# Designing a minibinder against the restriction alleviation protein Lar

The target is Lar from Pseudomonas: MSGHGELEPCPYCGGHANLSKIGRDWYRIAADHVTGCPLEDFELDCPQSDDQLPLLLRDWNTRVDRRPANCAEKCDQLKAEIAGLKTGYEAYEAQNAALKAEVEALRKTAPSSEVVWCACGDGHAANSYGAGFMAANNGVCENCDAATGKGERS

The starting binder has 67 residues: MRKERIKRIKARFRRAAKSDGEPYNSLTVTFIDENGEKYTEEYEFPPDASLSDAIEFFLDIVDEYLQ

Structure prediction before any mutation:
Amino acid sequence: MSGHGELEPCPYCGGHANLSKIGRDWYRIAADHVTGCPLEDFELDCPQSDDQLPLLLRDWNTRVDRRPANCAEKCDQLKAEIAGLKTGYEAYEAQNAALKAEVEALRKTAPSSEVVWCACGDGHAANSYGAGFMAANNGVCENCDAATGKGERS
Amino acid sequence: MRKERIKRIKARFRRAAKSDGEPYNSLTVTFIDENGEKYTEEYEFPPDASLSDAIEFFLDIVDEYLQ
């Protein structure tokens, strides 16, 4: 028969490829696909003519060797995007943890609800004048210090 | 056509030449739903499109409609 080179097997399942005639109008390349092959329902046709058949054969055989560069590039791009998102998420988690620690530290230094007690029983709000007086005066509040001035020191 | 009801997708890529020898390419995609009803779409491909382009297009449709 004609010397048109061999058909490569299906690039997805490895099934043997065949050339057939479809009526009077078309040549068709089909393969003996393994069940579940994604190309099982794909047909490749060209007109029945001597100038079209070699192109069909070449097209099929070239397809086996070709992969679209944009598919591989898109996969690499998605991998880079995933890595970037992961890094950003880790940075946000670290920032959130740092902010939570800062808020907790600020709550511990807040002046409004803590009371500092003098030995005399008087309570003074933390960071108040009275608390500051005691910090500067060996723990003795202003009232007790005045009492020292009117009487003996014990 | 309801996308989630499609059960099978068939395609036929036909490669021909115009009178001046320039390639003329078409992909006919047939969607078959769970009731056996058929819906056909036809896509023209550029003269310089490869078989790989047509296959990738078909497989993208299959992935979009079927699990």
């Amino acid at each position: 028969m004609s010397g048109h080179g061999e058909l490569e097997p299906c690039p997805y399942c490895g099934g043997h490829a065949n050339l057939s005639k479809i009526g009077r109008d078309w040549y068709r390349i089909a393969a003996d696909h393994v069940t579940g092959c994604p190309l099982e329902d794909f047909e490749l046709d060209c007109p029945q003519s001597d100038d079209q058949l070699p192109l069909l054969l070449r097209d099929w055989n070239t397809r086996v060797d070709r992969r679209p560069a944009n598919c591989a590039e898109k996969c690499d791009q998605l991998k880079a995007e995933i890595a970037g998102l992961k890094t950003g998420y880790e940075a946000y988690e670290a920032q959130n943890a740092a902010l939570k620690a800062e808020v907790e530290a600020l709550r511990k230094t807040a002046p409004s609800s803590e009371v500092v007690w003098c030995a005399c029983g008087d309570g003074h709000a933390a960071n108040s004048y009275g608390a500051g007086f005691m910090a500067a005066n060996n723990g003795v509040c202003e009232n007790c210090d005045a009492a020292t001035g009117k009487g003996e020191r014990s | 056509m309801r996308k989630e009801r499609i059960k099978r997708i068939k395609a036929r890529f036909r490669r021909a030449a115009k009178s001046d020898g320039e390639p003329y390419n078409s992909l006919t995609v047939t969607f078959i739903d769970e009731n056996g009803e058929k819906y056909t779409e036809e896509y023209e491909f550029p003269p310089d499109a490869s078989l790989s382009d047509a296959i990738e297009f078909f497989l993208d449709i299959v992935d979009e409609y079927l699990q």

The site includes an acidic stretch of target loop and strand from Glu40 to Asp45, hydrophobic side chains at Leu39, Phe42 and Leu44, and a helix carrying Gln52, Leu55, Leu56 and Asp59. The binder's first strand pairs with the target's backbone, and its helix lies against the hydrophobic patch.

All structures and binding effects described here are computed, and none has been measured. Each round is compared with the reference, the best design so far, which is initially the starting binder.

## Round 1: Ala11→Arg/Arg12→Leu/Arg14→Lys

Binder Ala11 pairs with the backbone of target Asp41 and Glu43 and rests on Phe42. Arg12 forms salt bridges with Glu43 and Asp45, and Arg14 with Asp45. What happens when all three change?

The calculation strongly disfavors the variant and finds no reliable pose. A bulky residue at 11 may disturb strand pairing, though the changes cannot be separated.

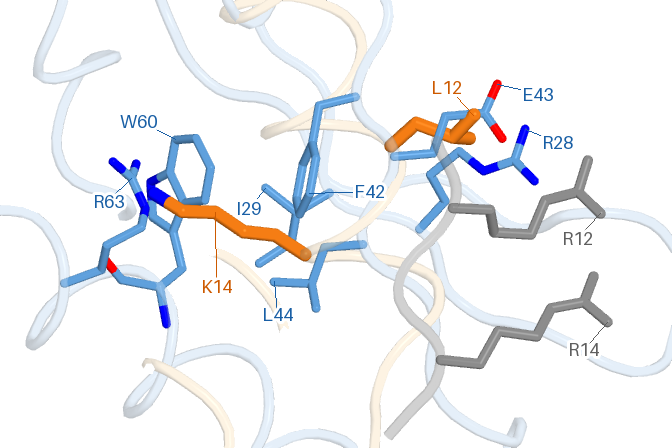
Arg14→Lys and Arg12→Leu are overlaid on the earlier pose near target Arg28, Glu43 and Leu44, with old side chains gray, new ones orange and target residues blue. Here and below, any dashes link polar atoms that lie close in one sampled model; a bond that most other predictions lack is treated as absent in the text.

## Round 2: Arg15→Gly/Leu27→Ile

Binder Arg15 pairs with the backbone of target Asp45 and forms a salt bridge with Asp59, while Leu27 grazes Phe42. How do glycine and isoleucine compare?

They are predicted to bind worse. Ile27 behaves like leucine, but Gly15 only brushes Asp45 and Pro47. Losing both the salt bridge and the backbone pairing is the likely cost.

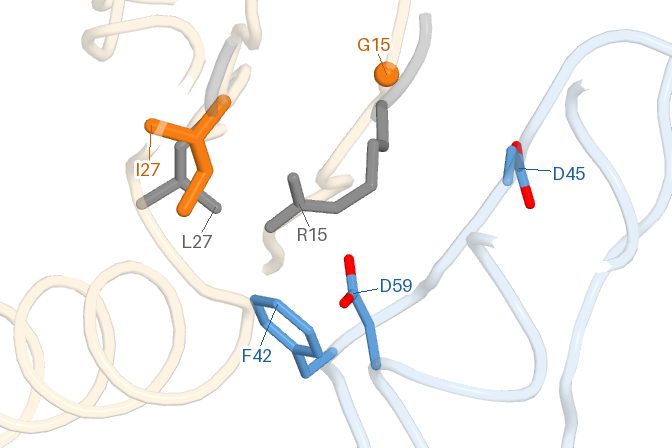
Arg15→Gly and Leu27→Ile are shown with target Phe42, Asp45 and Asp59.

## Round 3: Arg12→Asp/Phe13→Leu/Leu51→Trp

Binder Arg12 bridges to target Glu43 and Asp45. Phe13 pairs with their backbone and covers Phe42 and Leu44, while Leu51 contacts Phe42, Leu44, Asp59 and Trp60. What follows from reversing a charge and resizing two hydrophobic residues?

The variant is disfavored. Leu13 and Trp51 keep the same packing partners, although the backbone hydrogen bond from 51 to Asp59 disappears. Asp12 sits beside two target carboxylates, making repulsion a plausible cause.

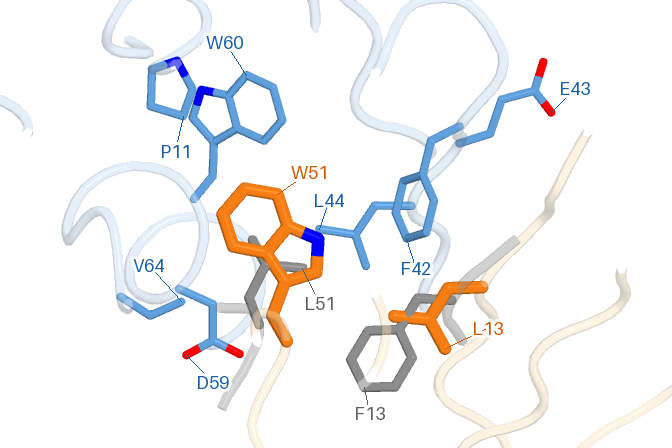
Leu51→Trp and Phe13→Leu are shown with target Phe42, Leu44, Asp59 and Trp60.

## Round 4: Lys10→Glu/Ala11→Tyr

Binder Lys10 lies against target Asp41, and Ala11 against Phe42. How do an acid and an aromatic ring fare here?

Predicted binding is much worse, with no dependable pose. Glu10 could repel Asp41, and Tyr11 could crowd the paired strands.

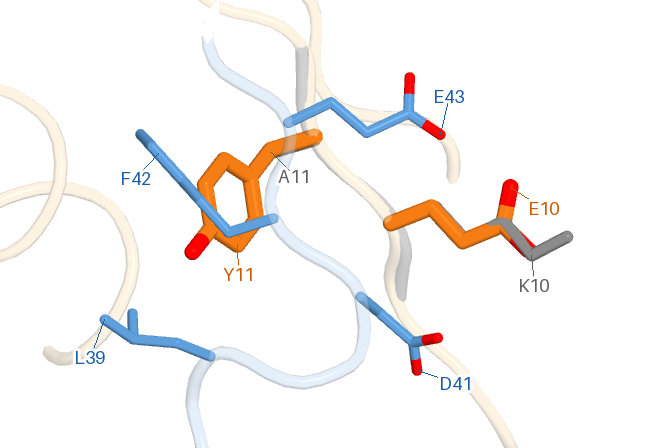
Ala11→Tyr and Lys10→Glu are overlaid on the earlier pose beside target Asp41, Phe42 and Glu43.

## Round 5: Ala11→Asn/Arg15→Trp/Leu51→Ile/Phe58→Tyr

Binder Ala11, Leu51 and Phe58 all touch target Phe42, and Arg15 reaches Asp59. What does replacing all four do?

The calculation disfavors the combination, and its pose is uncertain. Tryptophan cannot form the salt bridge to Asp59, but there are no trustworthy contacts to assign blame.

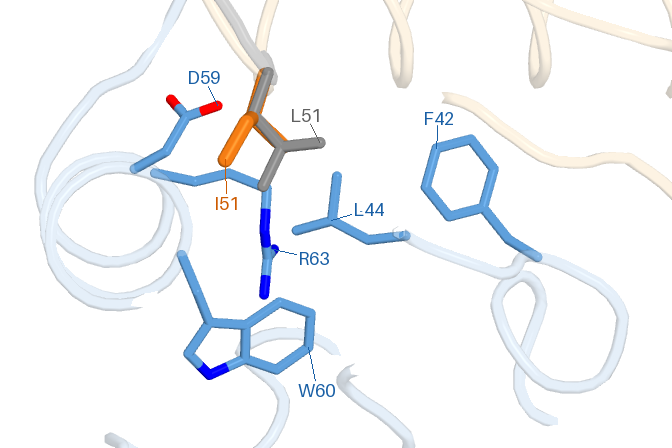
Leu51→Ile is overlaid on the earlier pose near target Phe42, Leu44 and Trp60.

## Round 6: Ala16→Glu/Asp53→Met/Val62→Lys

Binder Ala16 touches target Pro47, whereas Asp53 and Val62 make no lasting contact. Do these peripheral positions matter?

The variant is predicted to bind better and becomes the reference. Glu16 and Met53 have no steady partner, but Lys62 donates a hydrogen bond to the backbone of target Pro38. Binder Arg15 also gains contacts with Cys46, Gln52 and Leu55, while Arg12 stops packing against Glu43. The added contacts at both ends of the site may explain the gain.

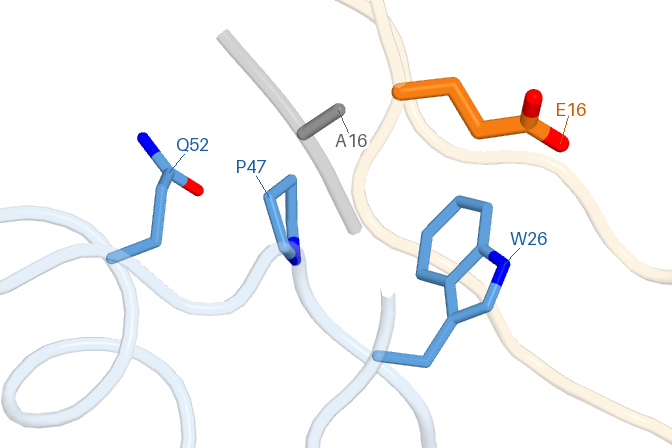
Ala16→Glu is shown with target Trp26, Pro47 and Gln52.

## Round 7: Arg12→Val/Ser52→Val

Binder Arg12 now packs against target Asp45, and Ser52 skims Arg63. What do two valines bring?

The pair is favored and carried forward. Val12 keeps the Asp45 contact, Val52 meets target Arg63 and Cys71, and binder Phe58 gains Leu39. Valine suits a strand, and removing Arg12 may ease repulsion from target Arg28. Better packing at 52 could contribute as well.

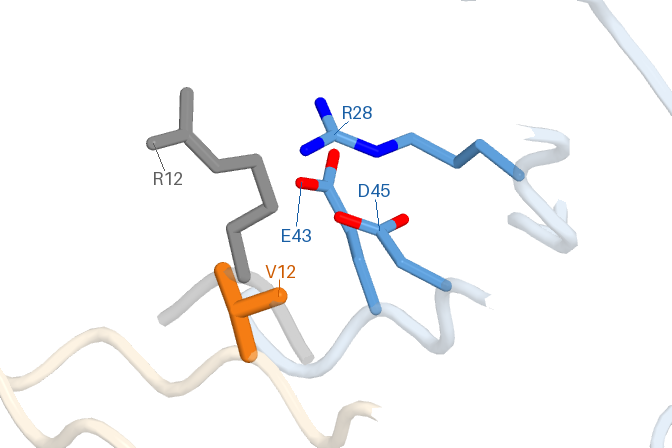
Arg12→Val is shown with target Arg28, Glu43 and Asp45.

## Round 8: Leu51→Ala/Glu56→Arg

Binder Leu51 contacts target Phe42, Leu44, Asp59 and Arg63. Glu56 forms a salt bridge with Arg67 and touches Cys75. How much rests on these contacts?

Predicted binding is about the same, so the reference stays. Ala51 retains only Asp59, Arg56 has no steady partner, and binder Ile55 loses Arg63. Neither old side chain appears essential.

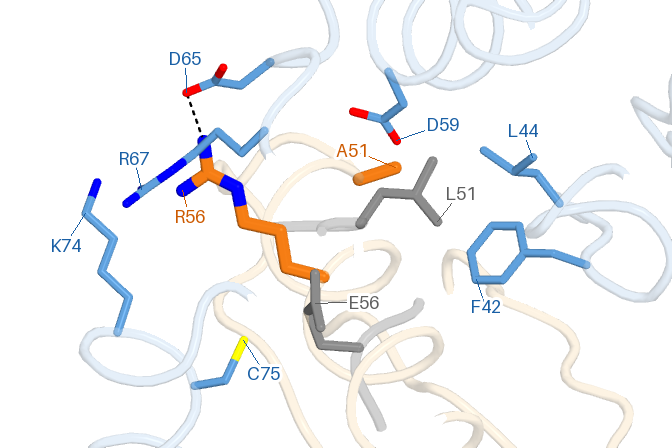
Leu51→Ala and Glu56→Arg are shown with target Phe42, Leu44, Asp59 and Arg67.

## Round 9: Ile9→Val/Ser26→Thr/Val29→Phe

Binder Ile9 grazes target Asp41, while Ser26 and Val29 have no steady target contact. Does changing them register?

The calculation sees little difference, and the reference is kept. The new residues remain equally peripheral, which probably explains the tolerance, although binder Phe13 loses Leu44 and Ile55 loses Arg63.

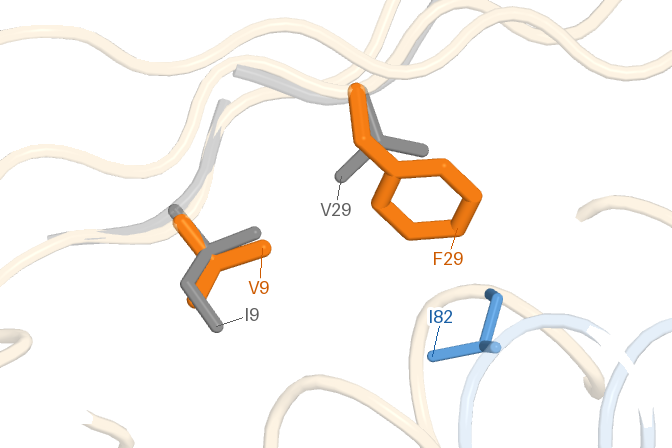
Ile9→Val and Val29→Phe are shown with target Ile82, with the old binder overlaid on the new pose.

## Round 10: Ile9→Leu/Ala11→Arg/Phe58→Tyr/Asp60→Tyr

Binder Ile9 and Asp60 lightly touch target Asp41 and Lys79, respectively. Ala11 pairs with Asp41 and Glu43, and Phe58 covers Leu39 and Phe42. What is the effect of this bulkier set?

It is strongly disfavored. Tyr58 keeps its partners and Tyr60 reaches Lys79 and Ile82, but Arg11 loses the backbone bond to Asp41. Binder Lys10 also leaves Asp41, and Arg15 loses Gln52 and Leu56. New peripheral contacts apparently cannot offset a loosened strand.

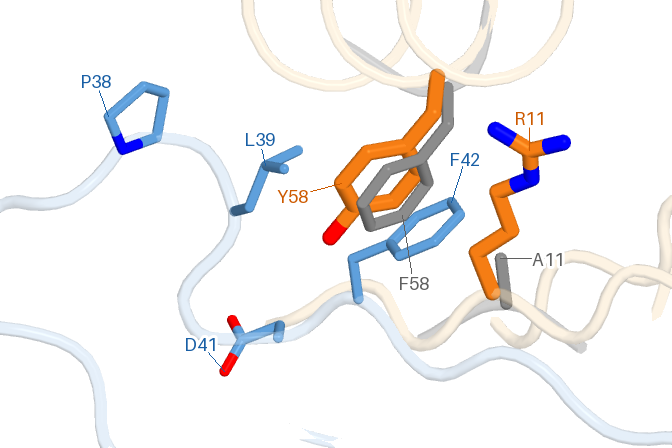
Phe58→Tyr and Ala11→Arg are shown near target Leu39, Asp41 and Phe42, with the old binder overlaid on the new pose.

## Round 11: Phe13→Trp/Leu51→Glu/Met53→Phe/Phe58→Leu

Binder Phe13, Leu51 and Phe58 surround target Phe42, and Met53 now touches Lys74 and Leu78. How does the interface respond to reshaping this cluster?

The variant is predicted to bind far worse. Trp13 preserves its contacts, but Phe53 has no steady ones, Leu58 loses Leu39, and Glu51 lies close to target Asp59. Repulsion and thinner hydrophobic packing probably both contribute.

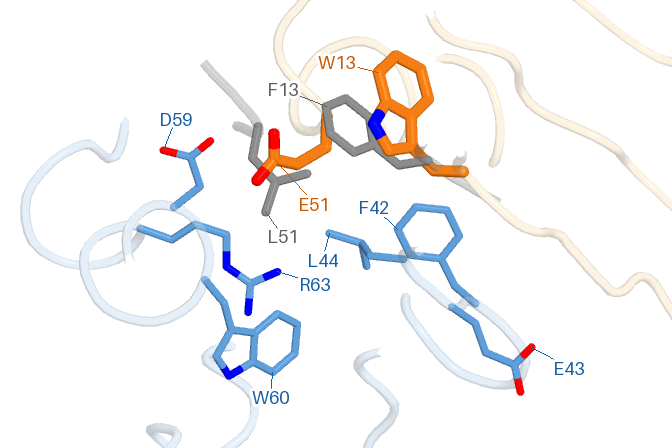
Leu51→Glu and Phe13→Trp are shown with target Phe42, Leu44 and Asp59.

## Round 12: Phe13→Asn/Arg15→Glu/Leu51→Ile

Binder Phe13 and Leu51 cover target Phe42 and Leu44, while Arg15 bonds to Gln52 and Asp59. What happens with an amide at 13, an acid at 15 and isoleucine at 51?

The calculation heavily disfavors them and yields no convincing pose. Asn13 would offer the hydrophobic patch little cover, and Glu15 would likely repel Asp59.

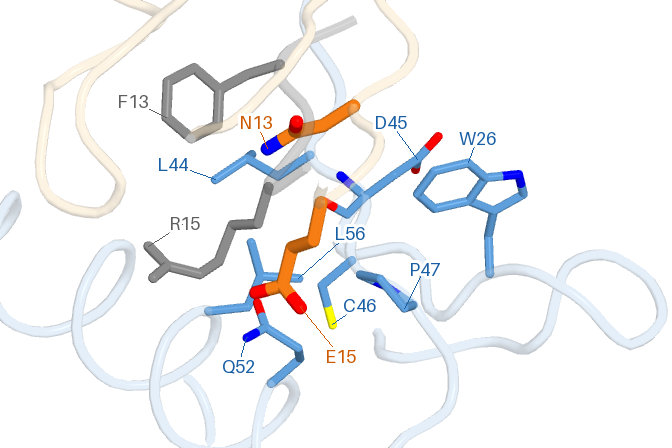
Arg15→Glu and Phe13→Asn are overlaid on the earlier pose near target Leu44, Asp45 and Gln52.

## Round 13: Ala11→Tyr/Arg15→Phe/Asp60→Trp

Binder Ala11 rests on target Phe42, Arg15 makes polar bonds to Gln52 and Asp59, and Asp60 grazes Lys79. How do three aromatic residues fare?

Predicted binding is much worse. Tyr11 keeps its backbone pairing, and Trp60 packs against Lys79. Phe15 touches Leu44 and Leu56 but cannot bond to Gln52 or Asp59, a likely cost. Tyr11 may contribute too, though its contacts do not show how.

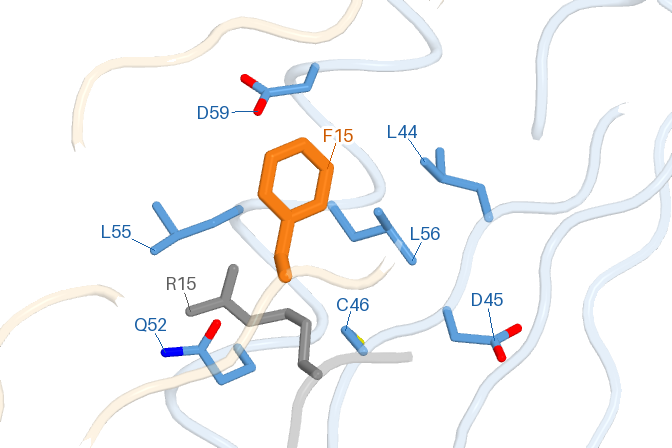
Arg15→Phe is shown with target Leu44, Gln52, Leu56 and Asp59.

## Round 14: Arg15→His/Lys18→Tyr/Leu51→Ala/Leu59→Met

Besides its polar bonds, binder Arg15 packs against target Cys46, Leu55 and Leu56. Lys18 has no steady partner, Leu51 lies over Phe42 and Leu44, and Leu59 touches Tyr12 and Pro38. What do these four replacements do?

The calculation favors them, and all four enter the reference. His15 keeps the packing and hydrogen-bonds to both Gln52 and Asp59. Tyr18 makes no lasting contact, Ala51 touches only Asp59, and Met59 keeps leucine's partners. Binder Lys62 adds a bond to the backbone of Glu40. Histidine's compact polar ring may fit especially well, but its effect is not isolated.

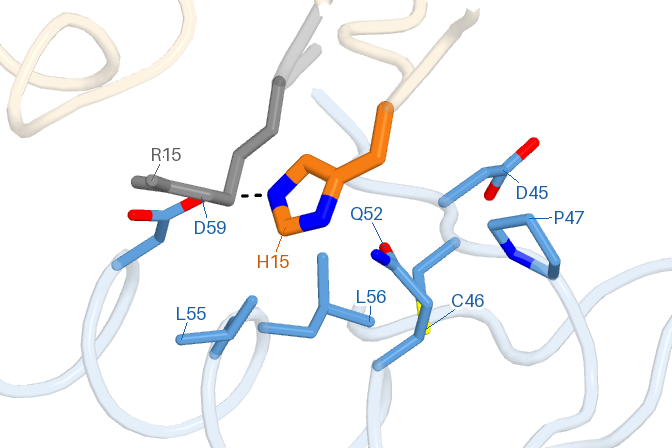
Arg15→His is shown with target Gln52, Leu55, Leu56 and Asp59.

## Round 15: Lys10→Arg/His15→Arg/Thr40→Val

Binder Lys10 touches target Asp41, His15 bonds to Gln52 and Asp59, and Thr40 has no steady partner. How does this arginine-rich version compare?

It is predicted to bind worse. Arg10 keeps Asp41, and Val40 makes no lasting contact. Arg15 restores the Asp59 salt bridge but also approaches target Arg58, which may offset that attraction.

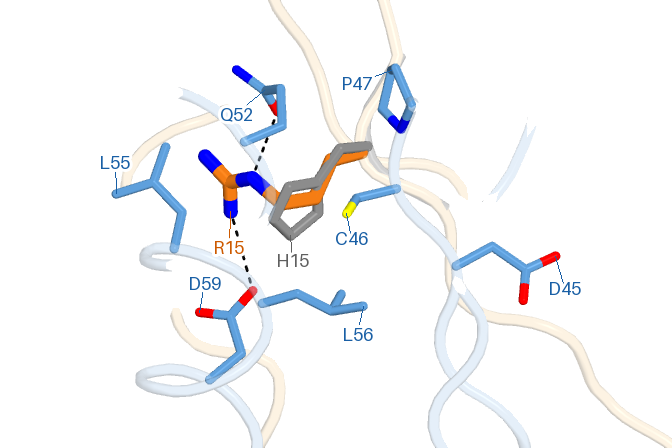
His15→Arg is shown with target Asp45, Gln52 and Asp59.

## Round 16: His15→Arg/Ala17→Ile/Glu56→Arg

Binder His15 bonds to target Gln52 and Asp59, while Ala17 and Glu56 have no steady contacts in this reference. What does arginine at 15 do in different company?

The variant is disfavored. Ile17 and Arg56 find no partners, and Arg15 bridges to Asp59 with no evident Arg58 repulsion. The contacts do not explain the loss, but the change shared with round 15 suggests a preference for histidine.

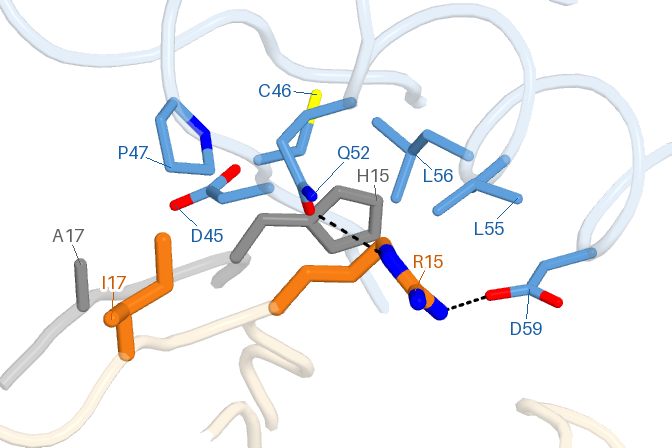
His15→Arg and Ala17→Ile are shown with target Pro47, Gln52 and Asp59.

## Round 17: Lys10→Gln/Arg14→Ile/Phe58→Leu

Binder Lys10 touches target Asp41, Arg14 lies on Trp26 and bridges to Asp45, and Phe58 covers Leu39 and Phe42. What follows from removing two charges and a ring?

The variant is predicted to bind far worse, and its pose shifts. Gln10 only brushes Arg28 and Glu43, Ile14 meets Pro47, and Leu58 loses Leu39. Binder His15 loses its bonds to Asp45 and Gln52. The two basic residues may help hold the strand in place.

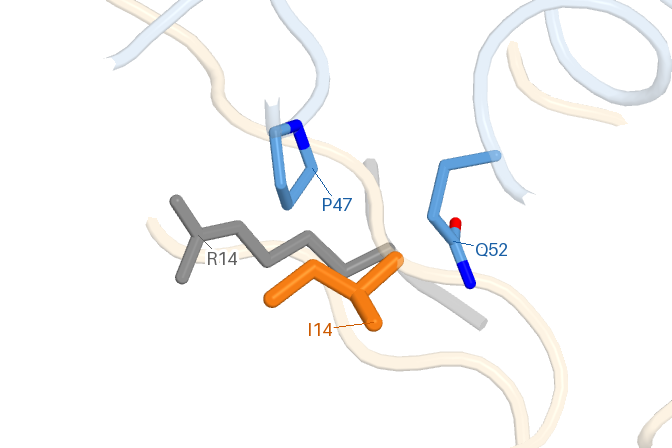
Arg14→Ile is shown near target Pro47 and Gln52, with the old binder overlaid on the new pose.

## The best design and what Lar favors

The best design comes from round 14 and includes the changes from rounds 6 and 7: MRKERIKRIKAVFRHEAYSDGEPYNSLTVTFIDENGEKYTEEYEFPPDASAVMAIEFFMDIKDEYLQ

It is predicted to bind far better than the starting binder, with a confidently modelled interface.

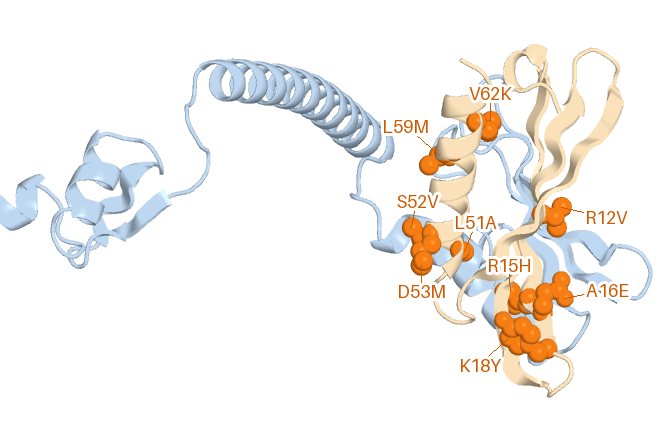
The final complex shows the target in pale blue and the binder in pale orange, with side chains changed from the start as orange spheres.

The predictions favor a binder strand paired with target Asp41, Glu43 and Asp45 through binder positions 11, 13 and 15. Along it, they favor small Ala11, uncharged Val12, and basic Arg8, Lys10 and Arg14 beside the target's acids. Position 15 does best with a side chain that both packs and hydrogen-bonds to Gln52 and Asp59, with histidine apparently ahead of arginine.

Binder Phe13, Ile55 and Phe58 supply hydrophobic cover for target Leu39, Phe42 and Leu44, and alanine suffices at 51. At the edges, the favored design sets Val52 against Arg63, Met59 against Tyr12 and Pro38, and Lys62 against the loop's backbone.

The calculations argue against acids at binder positions 10, 12, 15 and 51, larger residues at 11, glycine or large hydrophobic rings at 15, and replacing Phe13, Arg14 or Phe58. Because every round combines changes, these single-position preferences remain inferences.